Q: What is the target, and where does the binder sit on it?

A: It is a HIT domain-containing protein, or possibly one domain of it. The binder, a nanobody, is modelled against helical and strand segments near the target's N-terminus, along with neighbouring residues from later in the chain.

Q: Here is the target sequence: MENLWAPWRMNYIKSDKTKECIFCTGPQANDDMGRKLLFRGEFSFVIINIYPYSNGHLMVSPYRHLSCLTDLSPEELAEIGLLTQKSMKILRDSYHPDGFNIGYNIGKSGGAGFEEHIHCHIVPRWTGDTNFMPVLADTKVHPEHIEATFQRLYPVFQELKI

And here is the starting nanobody: QVQLVESGGGLVQPGGSLRLSCVASGFTFSDFAYGAMGWFRQAPGKEREGLSVISLGSSATFSYSDSVKGRFTISRDNAKNTVYLQMNSLKPEDTAVYYCVALLERNFSLYKYWGQGTQVTVSS

Structure prediction before any mutation:
Amino acid sequence: MENLWAPWRMNYIKSDKTKECIFCTGPQANDDMGRKLLFRGEFSFVIINIYPYSNGHLMVSPYRHLSCLTDLSPEELAEIGLLTQKSMKILRDSYHPDGFNIGYNIGKSGGAGFEEHIHCHIVPRWTGDTNFMPVLADTKVHPEHIEATFQRLYPVFQELKI
Amino acid sequence: QVQLVESGGGLVQPGGSLRLSCVASGFTFSDFAYGAMGWFRQAPGKEREGLSVISLGSSATFSYSDSVKGRFTISRDNAKNTVYLQMNSLKPEDTAVYYCVALLERNFSLYKYWGQGTQVTVSS
Repeated sequence: MENLWAPWRMNYIKSDKTKECIFCTGPQANDDMGRKLLFRGEFSFVIINIYPYSNGHLMVSPYRHLSCLTDLSPEELAEIGLLTQKSMKILRDSYHPDGFNIGYNIGKSGGAGFEEHIHCHIVPRWTGDTNFMPVLADTKVHPEHIEATFQRLYPVFQELKI
Repeated sequence: QVQLVESGGGLVQPGGSLRLSCVASGFTFSDFAYGAMGWFRQAPGKEREGLSVISLGSSATFSYSDSVKGRFTISRDNAKNTVYLQMNSLKPEDTAVYYCVALLERNFSLYKYWGQGTQVTVSS
């Protein structure tokens, strides 16, 4: 289990803030294990979804707090695409999925809320998996513990060259 | 909509014991495996001090500040959506308002929620 007294967590508890975007603050926390951050690019980063649809559900996000695909700079869009490609290769080698669902939730997702910080989902899929639930926006209980996912993937991502 | 309600405070003599409860509503512990709850206190004229934190996952993990380790025990009951702080061997310096806090990740944001607090007074 992550360190519950990590400096970023204690700083947040003591602050006046009631809400904090995980994509804005995760890369700056200096606690990759606690924030489940796998890789830092120049314009974007790769992070594990702690409420995944499937084993190895990752997200690629720009550092800038932007809400729509149309707000991305060409450099951000290109790097997000590249990191998505590299992440898929790593996931193939690590999990051997049969395929992927890849995409964004832009604007209101089924009326439940608004995702304020854009991110690209990468969801490994297996033939016969029973995921007939609604698509990328919904939370799903996952059999693999997120700490195990981090320990499996983090070393591989640390060797990534882009 | 998230609410935390503390109870169990009061006046106690040095060396005595109290058990604080914090009932949570607006979310269910089992839905937030990577969430945490904890206890903080604030004595008059002092900053809020962290005492103990417990994870909300199926296997609870917990930690304590050095000032209360060995005397205070945090626990939870998922069926009752409640966190407890058992306080033993109470000292006058434990006099404070005790607050329950919840830390939840929702919609890719970290949220912090505080209870209103319950007074604990340890007097000789």

How do they fit together?

A: Numbering runs sequentially along each chain, with no antibody scheme. The binder's CDR3 lies against target residues including Tyr12, Ile13 and Ile22. CDR1 reaches the target's Ile50 and Ile146, while CDR2 and part of the framework cover its N-terminal stretch. Every structure and outcome here is a computed prediction, not a laboratory measurement.

Q: Call the best design at each point the parent. How would L103G change the binder's engagement with the target?

A: It greatly weakens predicted engagement. The binder's Leu103, in CDR3, rests against the target's Arg9 and Ile13, and with glycine there is no reliable bound arrangement. Losing the side chain probably leaves a gap and loosens the loop.

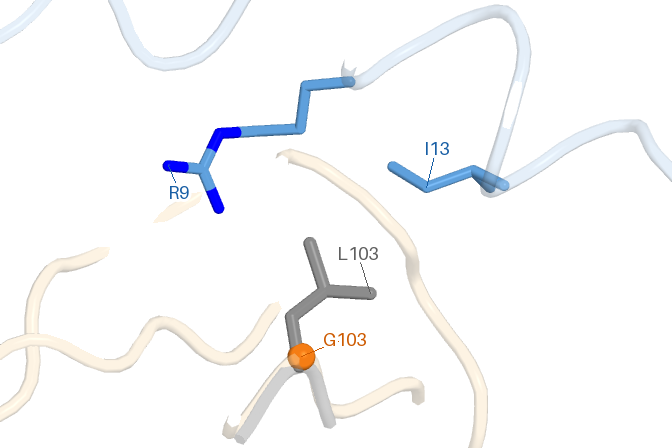
L103G laid onto the parent's pose, with the old side chain gray, the new residue orange, and target Arg9 and Ile13 blue. These views use one predicted model apiece and draw its polar contacts as dashes; only those that persist from model to model count as bonds in the text.

Q: How does L110I change binding?

A: It boosts predicted binding, and this variant becomes the parent. Both residues at this CDR3 position nestle against the target's Trp8, Tyr12 and Ile22, with backbone hydrogen bonds to its Tyr12 and Glu20. The unchanged contacts do not explain the gain, though isoleucine's branching near the backbone may fit the site better.

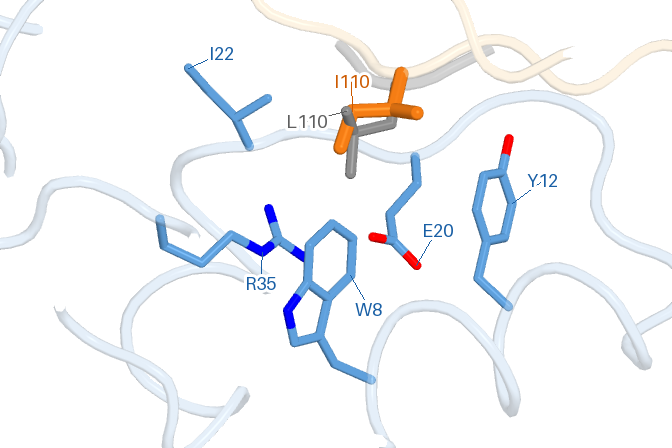
L110I with target Trp8, Tyr12, Glu20 and Ile22.

Q: Can I54F be regarded as beneficial?

A: Yes, it is predicted to help, and it joins L110I in the parent. The binder's position 54, in CDR2, only grazes the target's Leu4 with either side chain, so the contacts leave the benefit unexplained.

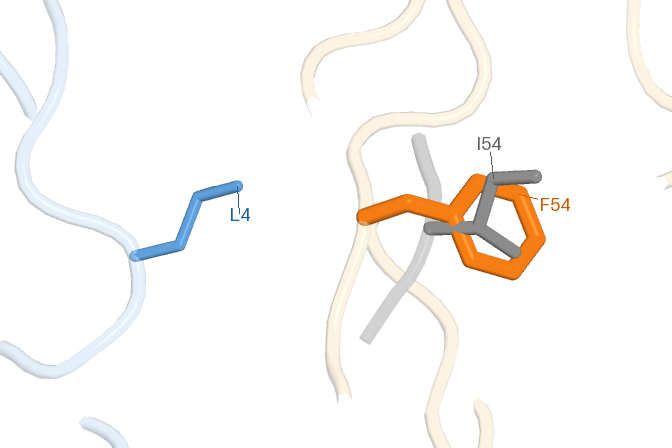
I54F beside target Leu4.

Q: Is E105D likely to strengthen binding?

A: No, it is expected to weaken it sharply. The binder's Glu105, in CDR3, lies along the target's Ile22 and Ile50, and its backbone hydrogen-bonds to target Tyr51. Aspartate adds a side-chain bond to Tyr51 but loses that packing. The pose shifts, and the binder's Tyr34 trades its packing on target Ile146 for contacts with Ile22 and Arg35. Glutamate's extra methylene may be needed to reach the nonpolar surface.

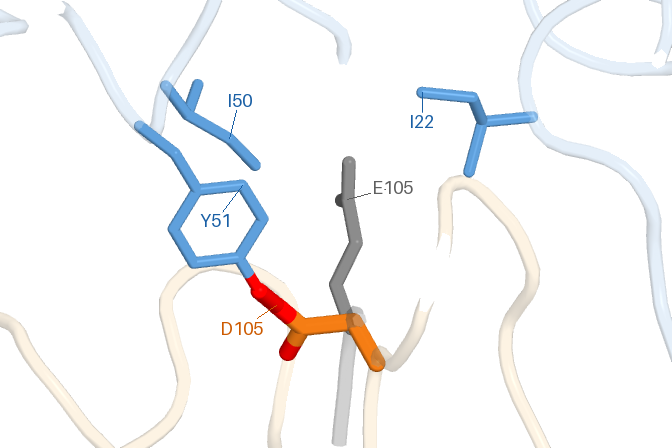
E105D with target Ile22, Ile50 and Tyr51.

Q: Does the N107P variant retain, exceed or fall short of the parent's binding?

A: It falls far short in the prediction. The binder's Asn107, in CDR3, touches the target's Phe114, whereas proline touches its Tyr51. Next door, the binder's Phe108 stops pressing against target Ile22. Proline restricts the backbone, so it may bend the loop out of its preferred shape.

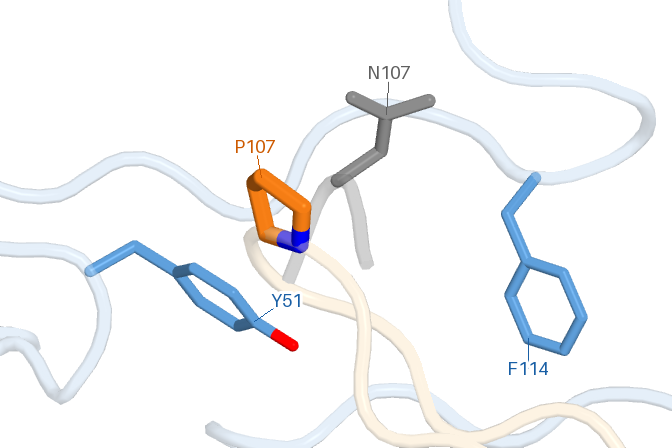
N107P with target Tyr51 and Phe114.

Q: Which direction does affinity move with Y34F?

A: Predicted affinity moves steeply downward. The binder's Tyr34, in CDR1, leans on the target's Ile50 and Ile146 and hydrogen-bonds to the Ile146 backbone. Phenylalanine keeps the packing and also meets target Lys36, but has no hydroxyl to make the bond. That missing group is the likely cause.

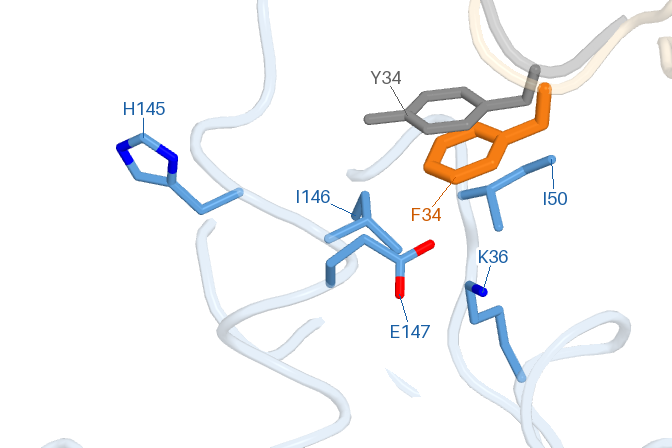
Y34F with target Lys36, Ile50 and Ile146.

Q: How would I110N change engagement?

A: It severely weakens modelled engagement. The binder adopts a different pose, with Asn110 against the target's Tyr53, away from the Trp8, Tyr12 and Ile22 that surround isoleucine. A polar amide is presumably a poor match for that hydrophobic cluster.

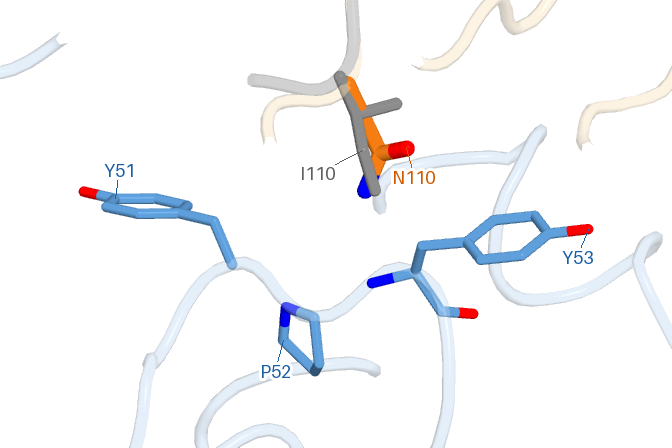
I110N with the parent laid onto the new pose, near target Tyr51, Pro52 and Tyr53.

Q: Briefly, what does K112L do to binding?

A: It erodes predicted binding badly, leaving no dependable pose. The binder's Lys112, in CDR3, hydrogen-bonds to the backbone of the target's Tyr12, Ile13, Ser15 and Lys17. It also lies against target Tyr12, Ile13 and Thr18, and pairs backbone to backbone with Thr18. Its amino group appears to cap the end of a target helix, which leucine cannot do.

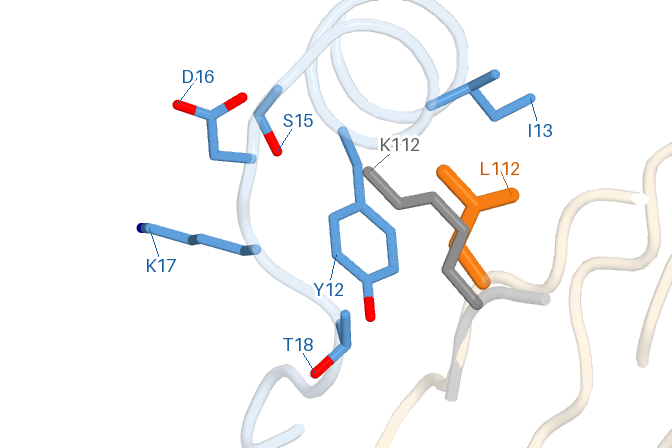
K112L laid onto the parent's pose, with target Tyr12, Ile13, Ser15, Lys17 and Thr18.

Q: Can I110T be considered beneficial?

A: No, it is predicted to be highly detrimental. Isoleucine's contacts with the target's Trp8, Tyr12 and Ile22 give way to a complex that cannot be placed with confidence. Threonine also branches near the backbone but is smaller and more polar, suggesting that branching alone is not enough.

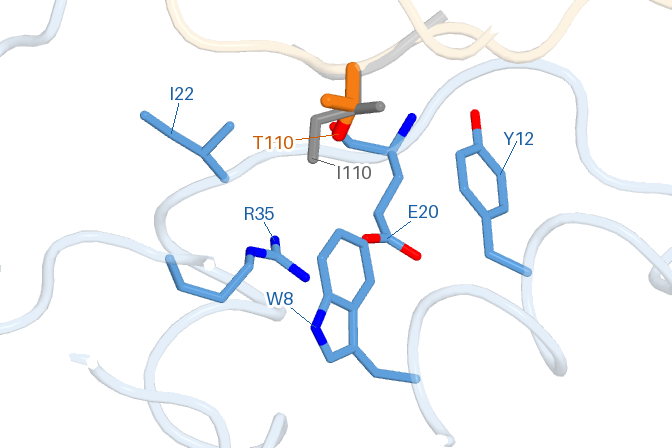
I110T laid onto the parent's pose, with target Trp8, Tyr12, Glu20 and Ile22.

Q: Is I110Y likely to strengthen binding?

A: No, much weaker binding is expected. As with asparagine, the binder sits differently, and its residue 110 leaves the hydrophobic cluster for the target's Tyr53. The aromatic ring is probably too bulky for the space isoleucine fills.

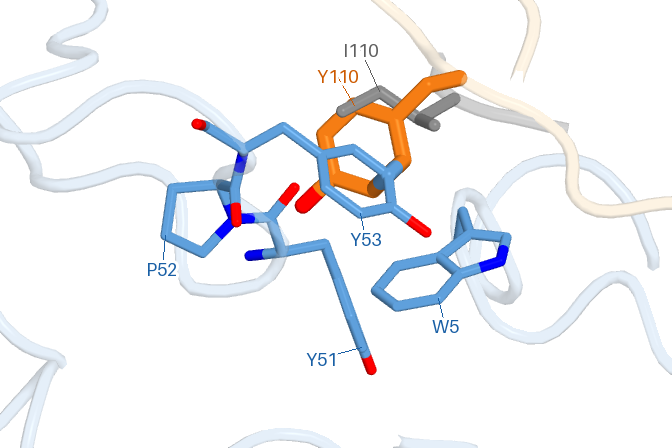
I110Y with the parent laid onto the new pose, near target Trp5, Tyr51, Pro52 and Tyr53.

Q: Does S109F match, exceed or fall short of the parent?

A: Its computed binding falls well short. The binder's Ser109, in CDR3, touches the target's Lys19, and phenylalanine extends that contact to Glu20 and Cys21. Meanwhile the binder's Lys112 loses its packing against target Thr18. The ring may crowd the loop, so touching more of the target need not mean fitting it better.

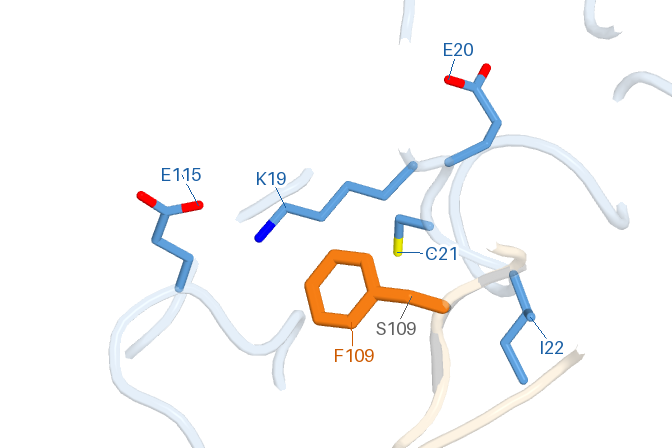
S109F with target Lys19, Glu20 and Cys21.

Q: Which way does affinity go with K112P?

A: Far downward, by the prediction, and no convincing pose emerges. Proline lacks the amino group that lysine offers to the target backbone between Tyr12 and Lys17. It also has no backbone NH, which may disrupt the pairing with target Thr18.

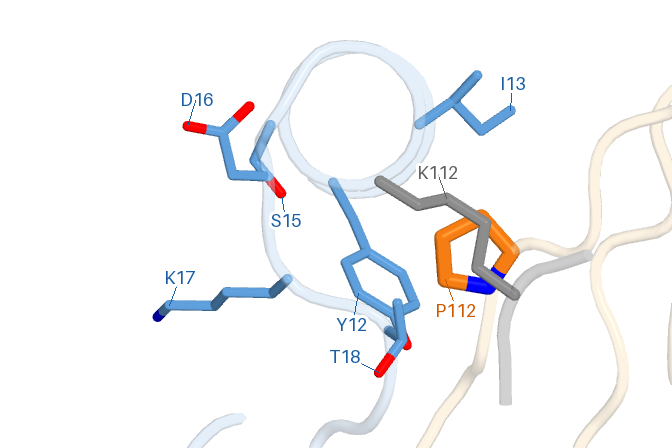
K112P laid onto the parent's pose, with target Tyr12, Ile13, Ser15, Lys17 and Thr18.

Q: How would I110L change engagement?

A: It weakens predicted engagement a great deal. This swap restores the starting residue in a binder that now carries Phe54. Leucine keeps the backbone hydrogen bonds and still meets the target's Trp8 and Tyr12, but here loses Ile22, while the binder's Lys112 no longer rests on target Thr18. Since leucine and isoleucine are isomers, shape seems to matter as well as hydrophobicity.

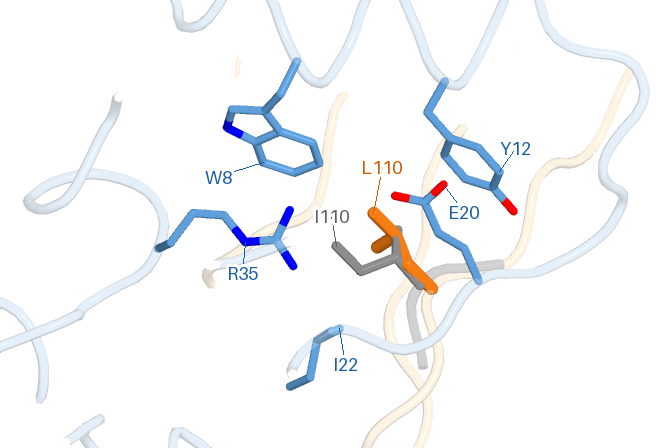
I110L with target Trp8, Tyr12, Glu20 and Ile22.

Q: In short, how does A36V change binding?

A: It boosts modelled binding and is carried forward with L110I+I54F. The binder's Ala36, in CDR1, hardly reaches the target's Arg9, whereas valine sits against it. The added methyl groups probably fill a small gap beside the arginine.

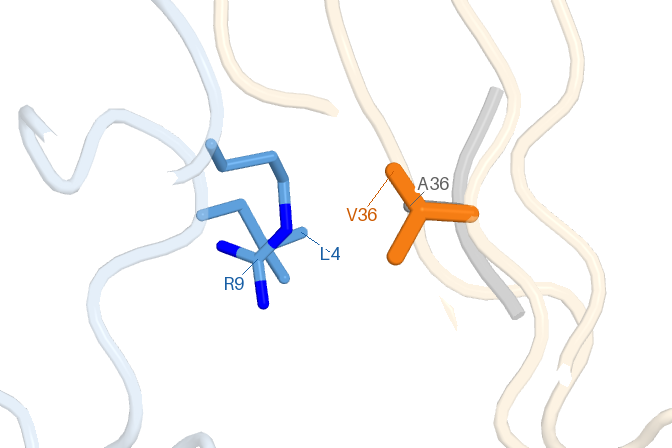
A36V with target Leu4 and Arg9.

Q: Can L103F be regarded as beneficial?

A: No, it is computed to be strongly detrimental. In this parent, the binder's Leu103 contacts the target's Arg9, Tyr12 and Ile13, and phenylalanine loses Arg9. Binder Ser63 also loses its hydrogen bond to target Trp5, and binder Lys112 its packing on Ile13. A new salt bridge from binder Glu105 to target Arg35 does not make up the difference. Taken with glycine, this suggests a space suited to a medium-sized side chain.

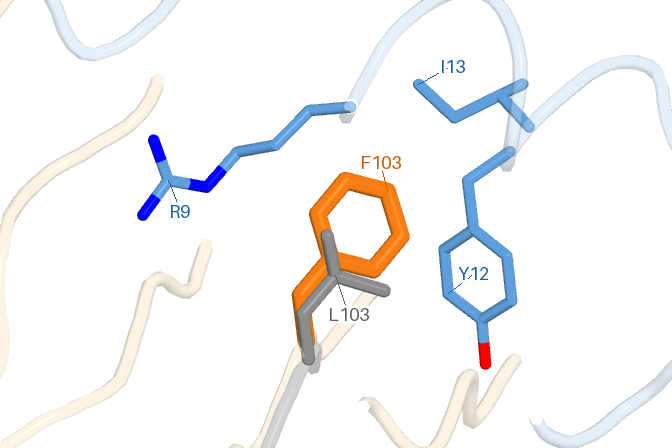
L103F with target Arg9, Tyr12 and Ile13.

Q: Is S30Y likely to strengthen binding?

A: No, it is predicted to be roughly neutral, so the parent keeps serine. Neither residue at this CDR1 position makes lasting contact with the target. The binder's Tyr34 does lose its hydrogen bond to target Ile146, which cautions against blaming the Y34F result on that bond alone.

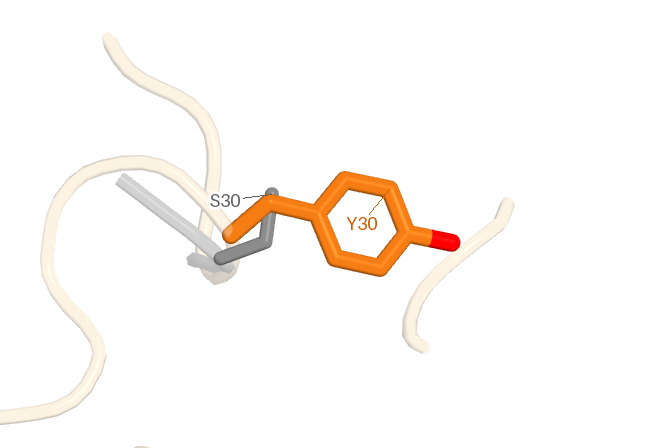
S30Y, with no target residue near enough to be drawn.

Q: Does K112Y retain, exceed or fall short of the parent's binding?

A: It is predicted to fall far short. Tyrosine keeps the backbone pairing with the target's Thr18, touches its Ile13 and hydrogen-bonds to its Glu20, but lysine's side-chain bonds to the target backbone disappear. Binder Ser63 also parts from target Trp5, and binder Leu103 from Arg9. As with leucine and proline, the missing amino group is the likeliest reason.

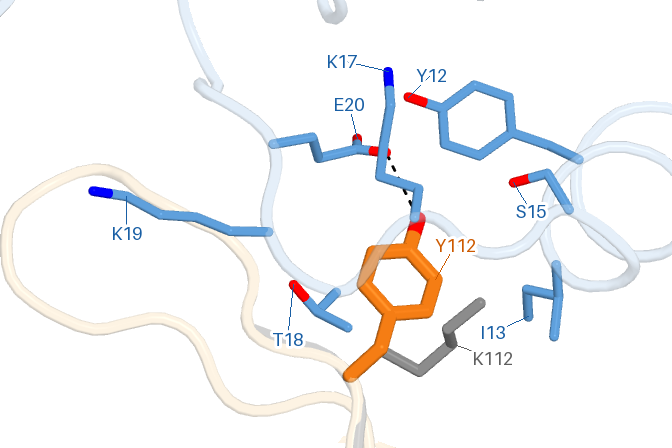
K112Y with target Tyr12, Ile13, Thr18 and Glu20.

Q: Which variant ranks best overall?

A: The one carrying A36V+I54F+L110I. Its predicted binding is far better than the starting design's, and its interface is modelled with confidence.

Its sequence is: QVQLVESGGGLVQPGGSLRLSCVASGFTFSDFAYGVMGWFRQAPGKEREGLSVFSLGSSATFSYSDSVKGRFTISRDNAKNTVYLQMNSLKPEDTAVYYCVALLERNFSIYKYWGQGTQVTVSS

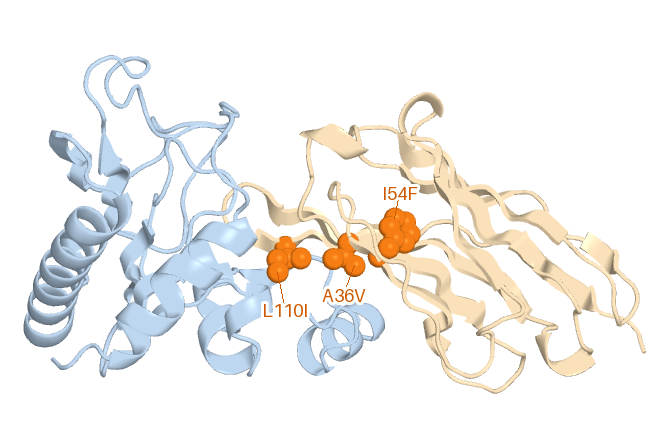
The whole final complex, with the target pale blue, the binder pale orange and the side chains of A36V+I54F+L110I as orange spheres.

Q: What does this target want from a binder?

A: The predictions favor an interface carried largely by CDR3. They prefer isoleucine at binder position 110, against the target's Trp8, Tyr12 and Ile22, and lysine at 112, bonding to the target backbone where a helix ends. They also prefer the medium-sized leucine at 103 and the longer glutamate at 105. The binder's Phe108 contacts a broad patch including target Ile22, Phe23 and Met59, though no variant tests it.

Elsewhere on the binder, they favor tyrosine with its hydroxyl at 34, valine at 36 against target Arg9, and, for unclear reasons, phenylalanine at 54. Binder Val53 and Ser63 cover target Trp5, and framework Phe40 and Trp114 meet target Ile13, all likewise untested.

The predictions argue against polar, bulky or differently branched residues at binder position 110, removing the amino group at 112, glycine or a ring at 103, shortening 105, proline at 107 and a large ring at 109. Where the binder already fits closely, they favor matching the target's shape over adding bulk.